The target was the ANR family transcriptional regulator of Budvicia aquatica.

Target sequence: MMSQRVLTWSGSNYSELARVAAEKERAHDWVEAITQWEQAAYMAKFPENRAWATARAEACRHRCAQTRRGLT

Starting nanobody binder, numbered sequentially: QVQLVESGGGLVQAGGSLRLSCAASGFLTSDAVMHWYRQAPGKEREWVAAILRSIGTTHYADSVKGRFTISRDNAKNTVYLQMNSLKPEDTAVYYCNVRDFDYSVGPKSYWGQGTQVTVSA

Predicted structure:
């Protein structure tokens, strides 16, 4: 297997990625939620889904930053 | 239970402007995303714009970029759509939609009744 053979995301669609992202967000797993929302946005075929998933990732980033400041 | 009421629709000549408002009542989290959609006669509903309530980032459909501006006033629980350089193809019923995120059940969606915008040639 070549070193540049990337992981194939071929089995996932927007709905599956968004469902997983929402589960991570509900659990306050901000880093995984951001990752999954951004992957959902990348796979989105409809612009409203892309905008939604992008906005969720932004909200998770905002919450993550608040948590770090509150811990300090 | 969130209720949304749109206003500001009307008849305007091509090249003109209108400002739509959507007032929300009930509880919205700070991370709700407020949207505008539109539906022309005989066409499917089309997403127009979105704003993240908490930090104010905006997203637009390609067909309206540069002409429409979405904004919000969190103190009034209201979202606005400023529509400039209107074209006859912008004629539609405009709907406010709010997608909130409920940590117990995930995303939730609420729709307004719509307001008619008619752009004459």
């Amino acid at each position: 297997m070549m070193s540049q053979r990337v992981l194939t995301w071929s089995g996932s669609n927007y709905s599956e990625l968004a469902r997983v992202a929402a589960e991570k967000e509900r659990a306050h797993d901000w880093v995984e939620a951001i990752t999954q929302w951004e992957q959902a946005a990348y796979m989105a075929k409809f612009p409203e889904n892309r905008a939604w998933a992008t906005a969720r990732a932004e909200a998770c980033r905002h919450r993550c930053a608040q948590t770090r400041r509150g811990l300090t | 239970q969130v209720q949304l009421v749109e206003s500001g629709g009307g008849l305007v000549q091509a090249g003109g402007s209108l400002r739509l408002s959507c007032a929300a009542s009930g509880f919205l989290t700070s991370d709700a995303v407020m949207h505008w959609y539109r539906q022309a006669p005989g066409k499917e509903r089309e997403w127009v714009a979105a704003i993240l309530r908490s930090i104010g980032t905006t997203h637009y459909a390609d067909s309206v970029k540069g002409r429409f501006t979405i904004s919000r006033d969190n103190a009034k629980n209201t979202v606005y759509l400023q529509m400039n350089s209107l074209k006859p193809e912008d004629t539609a019923v405009y709907y406010c939609n709010v997608r909130d995120f409920d940590y117990s059940v995930g995303p939730k969606s609420y729709w307004g009744q719509g307001t008619q915008v008619t752009v004459s040639a």

All structures and outcomes here were computed rather than measured, with each verdict resting on a predicted interface score.

The first trial combined Ser30Ala in CDR1 with Leu52Ile in CDR2 and was inferior by the score. Ala30 lacked the hydroxyl that had hydrogen-bonded to target Arg63. Ile52 kept leucine's contacts with target Ala55 and Glu58 but not Ala59, and binder Ile55 left target His62. The starting design remained the parent sequence.

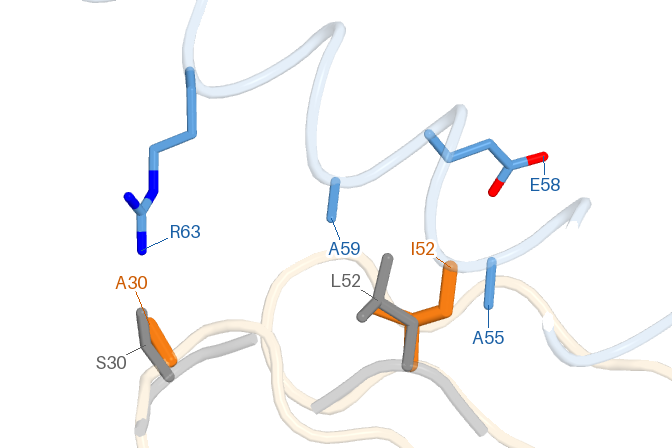
Leu52Ile and Ser30Ala near target Ala55, Glu58, Ala59 and Arg63, with old side chains gray, new ones orange and target residues blue. Only one of the repeated predictions is pictured each time, with dashes for its possible hydrogen bonds; a bond that most other predictions lack is treated as absent in the text.

Ile55Arg and His59Asn, both in CDR2, greatly reduced predicted binding. Arg55 replaced isoleucine's packing with a salt bridge to target Glu58 and a hydrogen bond to His62. However, Asn59 largely gave up histidine's contacts with target Ala51 and Thr54, and binder Thr57 lost Glu58. The new polar bonds apparently did not compensate.

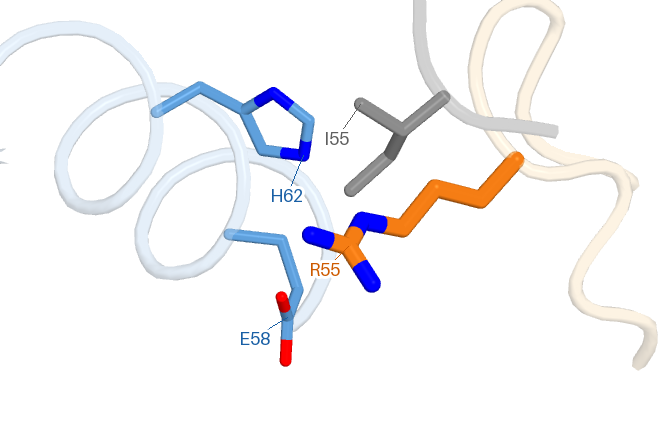
Ile55Arg beside target Glu58 and His62.

With Ser30Glu and Leu52Ile, the design was inferior by the score. Despite its complementary charge, Glu30 did not take over serine's bond to target Arg63. Ile52 touched only target Ala55, and binder Thr57 lost Glu58, suggesting that CDR2 sat less snugly on the helix.

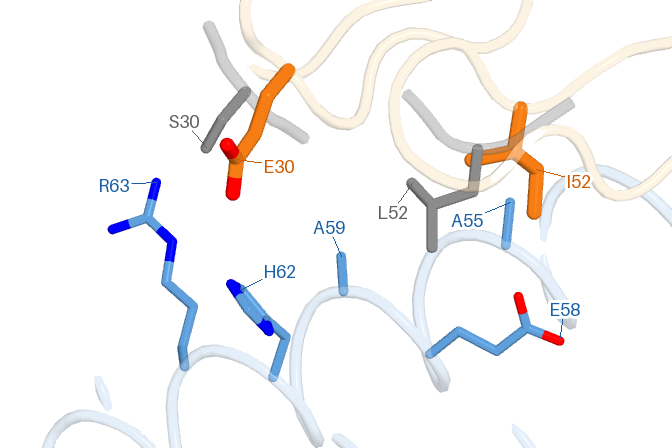
Leu52Ile and Ser30Glu with target Ala55, Glu58, Ala59, His62 and Arg63.

Ile55Gly, together with Arg99Trp and Asp100Leu in CDR3, sharply reduced predicted binding. No reliable complex was modelled. Glycine removed the side chain that had covered target Glu58 and His62, and tryptophan may have been too bulky where Arg99 had lain against target Trp52.

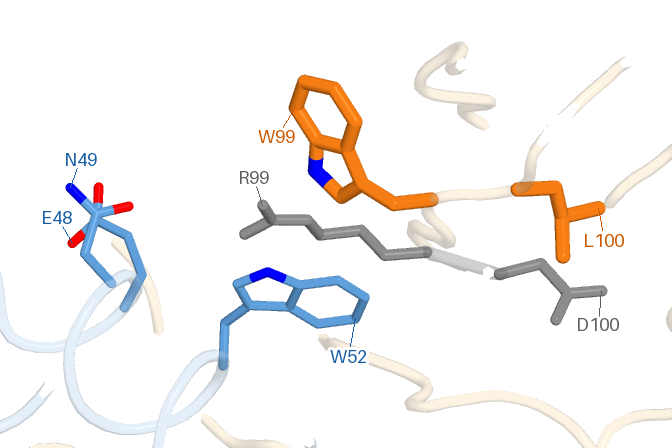
Arg99Trp and Asp100Leu, overlaid on the parent pose, near target Glu48, Asn49 and Trp52.

Leu52Tyr with Asp102Glu in CDR3 was far inferior by the score, and its placement on the target was uncertain. Asp102 had only grazed target Arg26, whereas Leu52 had fitted against target Ala55, Glu58 and Ala59, where a larger ring might crowd the helix.

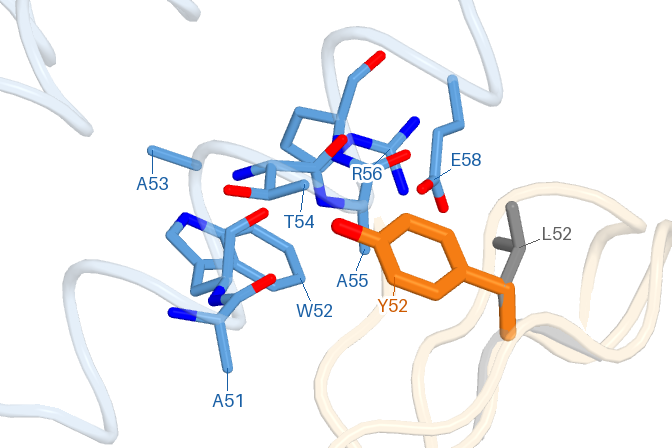
Leu52Tyr, overlaid on the parent pose, along target Ala51 to Glu58.

Leu28Ile in CDR1 and Tyr103Asp in CDR3 improved predicted binding. Binder position 28 made no lasting contact in either form. Asp103 gave up tyrosine's packing on target Trp30, kept the backbone hydrogen bond to Arg26, and added a hydrogen bond to His28 and a salt bridge to Arg63. A small acid plausibly suited these basic and polar neighbors. This variant became the parent sequence.

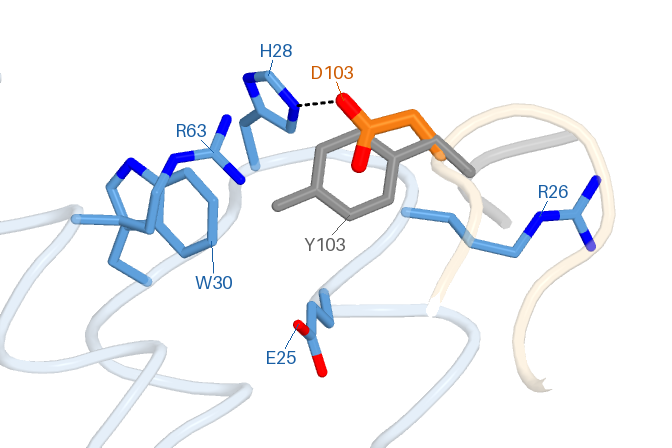
Tyr103Asp among target Arg26, His28, Trp30 and Arg63.

Four CDR2 replacements, Leu52Phe, Ser54Leu, Ile55Leu and Thr57Ser, made the design far inferior by the score. Phe52 added contact with target Ala55 and Leu54 settled against His62, while Leu55 lost His62 and Ser57 lost Glu58. This mixed exchange did not account for so large a decline.

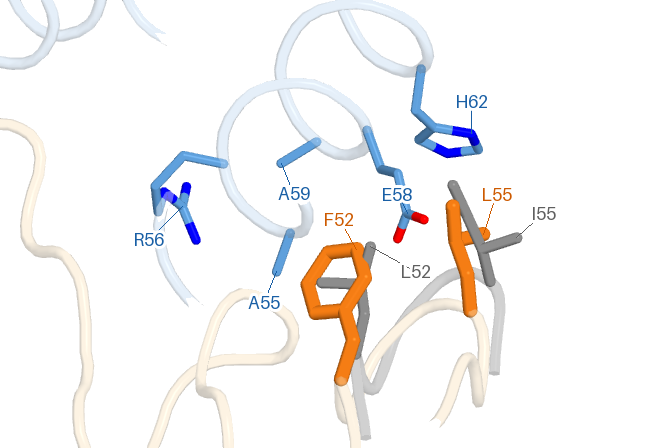
Leu52Phe and Ile55Leu against target Ala55, Glu58, Ala59 and His62.

After Val33Ile in CDR1, Leu52Arg and Gly106Val in CDR3, predicted binding was greatly reduced. No dependable binding position emerged. Val33 had touched target Trp52 and Ala55, and Leu52 target Glu58 and Ala59, so larger side chains may have disturbed a close fit.

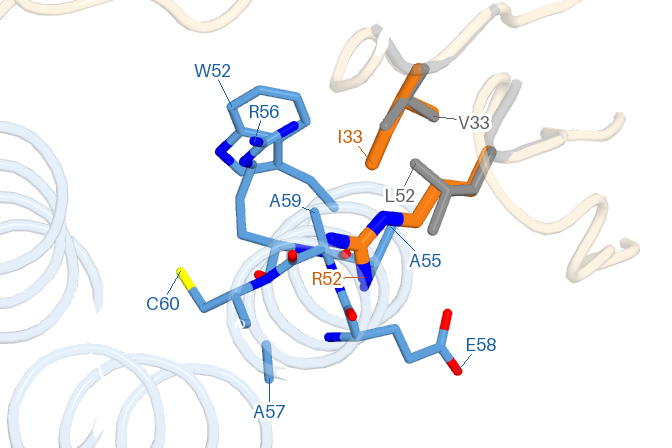
Leu52Arg and Val33Ile, overlaid on the parent pose, near target Trp52, Ala55, Glu58 and Ala59.

Asp31Glu in CDR1, with Phe101Leu and Asp102Trp in CDR3, proved far inferior by the score. Glu31 gained salt bridges to target Arg56 and Arg63 but lay near the like-charged Glu25. Leu101 traded phenylalanine's contacts with target Arg26 and Arg56 for Trp52. Trp102 leaned on Arg26, and binder Asp103 lost its hydrogen bonds to target Arg26 and His28, possibly outweighing the gains.

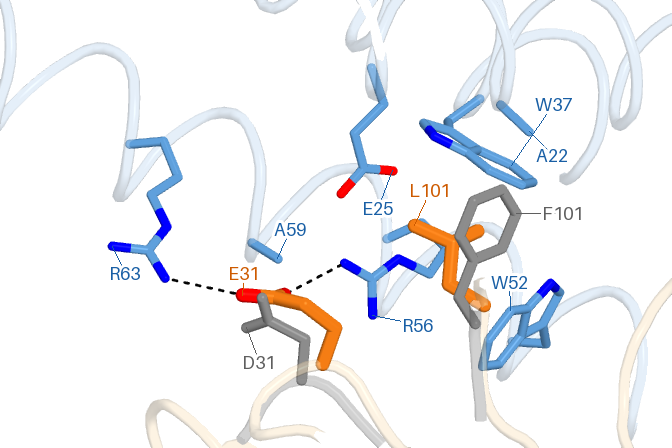
Phe101Leu and Asp31Glu near target Glu25, Trp52, Arg56 and Arg63, with the parent overlaid on the new pose.

Thr57Phe and Asp103Gly also markedly reduced predicted binding. Phe57 extended threonine's contact with target Glu58 to Thr54 and Ala55, but binder His59 lost Thr54. Gly103 retained none of aspartate's bonds to target Arg26, His28 and Arg63, which may have loosened CDR3.

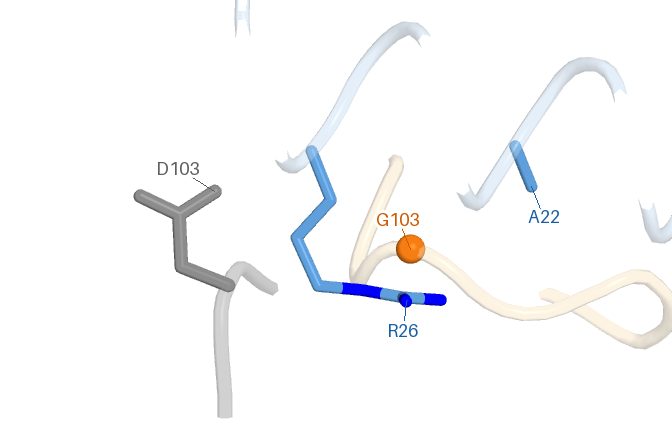
Asp103Gly near target Ala22 and Arg26, with the parent overlaid on the new pose.

The combination of Leu52Met, Arg99Met, Phe101Ser and Asp103Thr was far inferior by the score. The complex could not be modelled with confidence. All four positions had contacted the target, and serine was probably too small to cover Ala22, Glu25, Arg26 and Arg56 as binder Phe101 had.

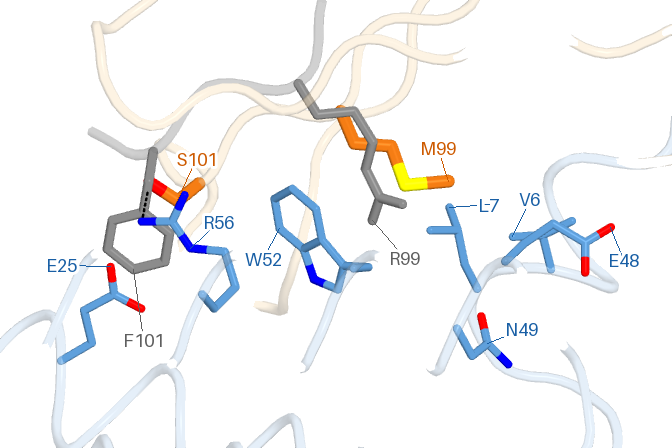
Phe101Ser and Arg99Met near target Glu25, Glu48, Trp52 and Arg56.

Phe101Ile, Asp103Ser and Pro107Glu, all in CDR3, were together superior by the score. Ile101 kept contact with target Glu25, Arg26 and Arg56 and exchanged Ala22 for Trp52, perhaps fitting more closely than the ring. Ser103 lost aspartate's bonds, position 107 stayed peripheral, and binder Ser30 hydrogen-bonded to target Arg63. These contacts only partly explained the gain. All three replacements entered the parent sequence.

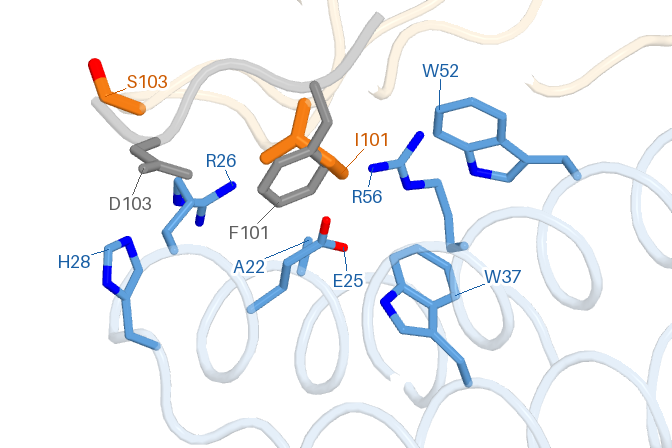
Phe101Ile and Asp103Ser with target Glu25, Arg26, His28, Trp52 and Arg56.

Ser54Asn and Thr57Ser in CDR2, with Asp100Ala and Lys108Leu in CDR3, improved predicted binding. Ser57 preserved the hydrogen bond to target Glu58 without threonine's packing, and the other three positions made little or no contact. The benefit may have been indirect, since binder Asp31 gained a salt bridge to target Arg56, though near Glu25, and Ile101 reached Ala22. This design became the parent sequence.

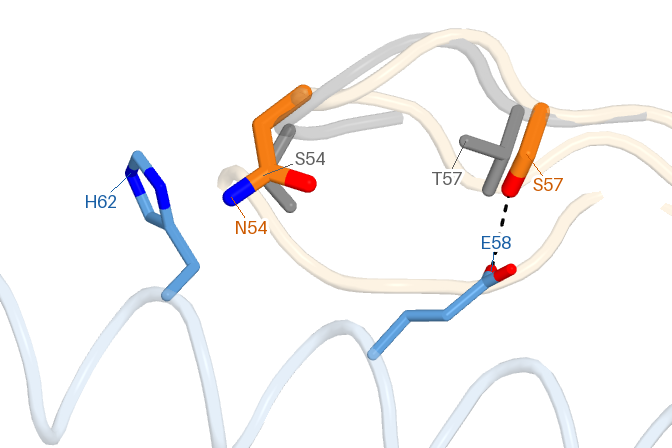
Thr57Ser and Ser54Asn beside target Glu58 and His62.

Predicted binding was reduced when Ile101His, Asp102Ser and Gly106Asn were introduced into CDR3. The more polar His101 lost isoleucine's contacts with target Trp37, Trp52 and Arg56. Asn106 gained a hydrogen bond to target Arg26, but binder Ser103 lost those it made in this parent to Arg26 and His28. Position 102 remained marginal.

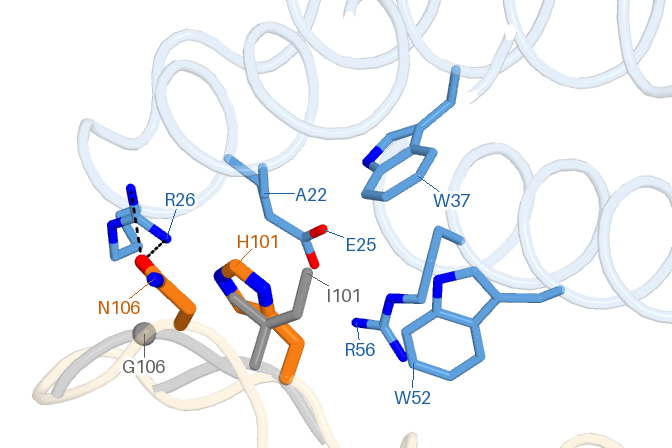
Ile101His and Gly106Asn with target Arg26, Trp37, Trp52 and Arg56.

A variant carrying Asp31Asn, Leu52Phe, Arg99His and Ser103Arg was far inferior by the score and had no credible docked structure. Asparagine removed the charge that had paired with target Arg56, while arginine placed a long cation where serine had bonded to target Arg26 and His28. Neither could be separated from the other two replacements.

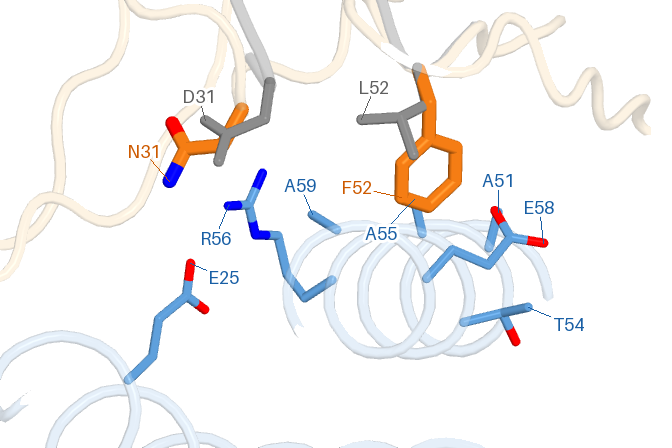
Leu52Phe and Asp31Asn, overlaid on the parent pose, near target Glu25, Ala55, Arg56 and Ala59.

Leu52Ile, Arg99Phe, Ser103Thr and Gly106Arg greatly reduced predicted binding, leaving the binder's position unresolved. Earlier Leu52Ile variants had still docked, which suggested a contribution from CDR3. There, Arg99 no longer offered its cationic side chain to target Trp52, and Arg106 added positive charge where glycine had brushed target Arg26.

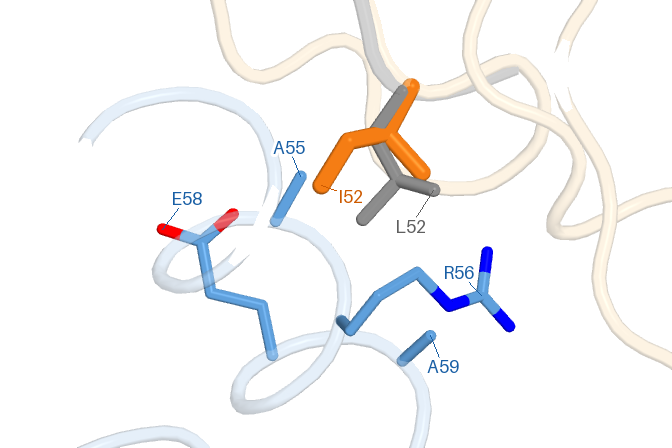
Leu52Ile, overlaid on the parent pose, near target Ala55, Arg56, Glu58 and Ala59.

Ile55Lys and Glu107Met gave a design inferior by the score. Lys55 touched target Glu58 without forming a salt bridge and lost isoleucine's contact with His62. Met107 gained packing on target Trp52, but binder Leu52 left Ala55 and Ser103 lost its bond to the Arg26 backbone. The parent sequence was retained.

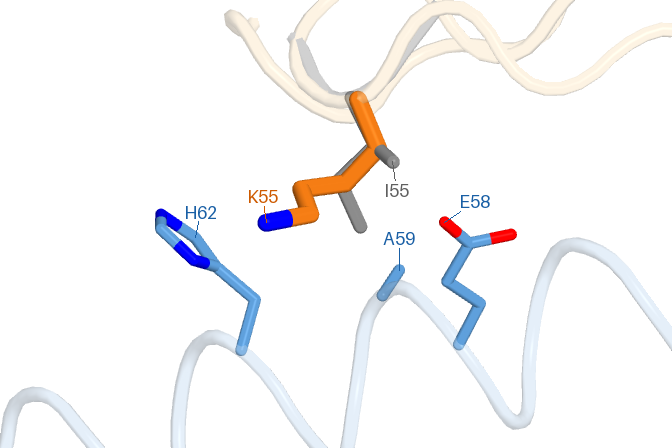
Ile55Lys near target Glu58, Ala59 and His62.

The best design carried Leu28Ile, Ser54Asn, Thr57Ser, Asp100Ala, Phe101Ile, Tyr103Ser, Pro107Glu and Lys108Leu. It was far superior to the start by the score, and its interface was modelled with confidence.

Final sequence: QVQLVESGGGLVQAGGSLRLSCAASGFITSDAVMHWYRQAPGKEREWVAAILRNIGSTHYADSVKGRFTISRDNAKNTVYLQMNSLKPEDTAVYYCNVRAIDSSVGELSYWGQGTQVTVSA

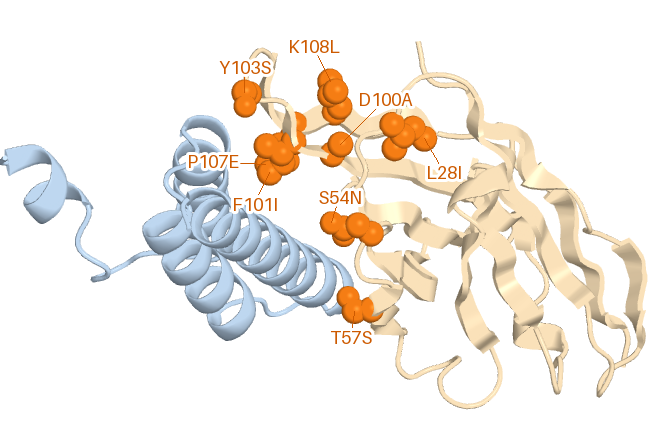
The whole final complex, with the target pale blue, the binder pale orange and side chains differing from the start as orange spheres.

The predictions favored moderately sized aliphatic side chains against the target's helices: binder Ile101 among target Ala22, Glu25, Arg26, Trp37, Trp52 and Arg56, Leu52 on Ala55, Glu58 and Ala59, and Ile55 on Glu58 and His62. Binder Val33 and Arg99 lay against target Trp52, His59 against Ala51 and Thr54, and framework Tyr37 and Trp47 around Glu48. The favored polar contacts came from short side chains: binder Asp31 to target Arg56, Ser57 to Glu58, and serine or aspartate at 103 to His28.

The predictions disfavored every variant that replaced binder Leu52, Ile55 or Arg99, as well as those with a polar residue or leucine at 101, or glycine, threonine or arginine at 103. New salt bridges did not rescue designs that lost established contacts. Because no replacement was tried alone, these preferences remained inferences from combinations.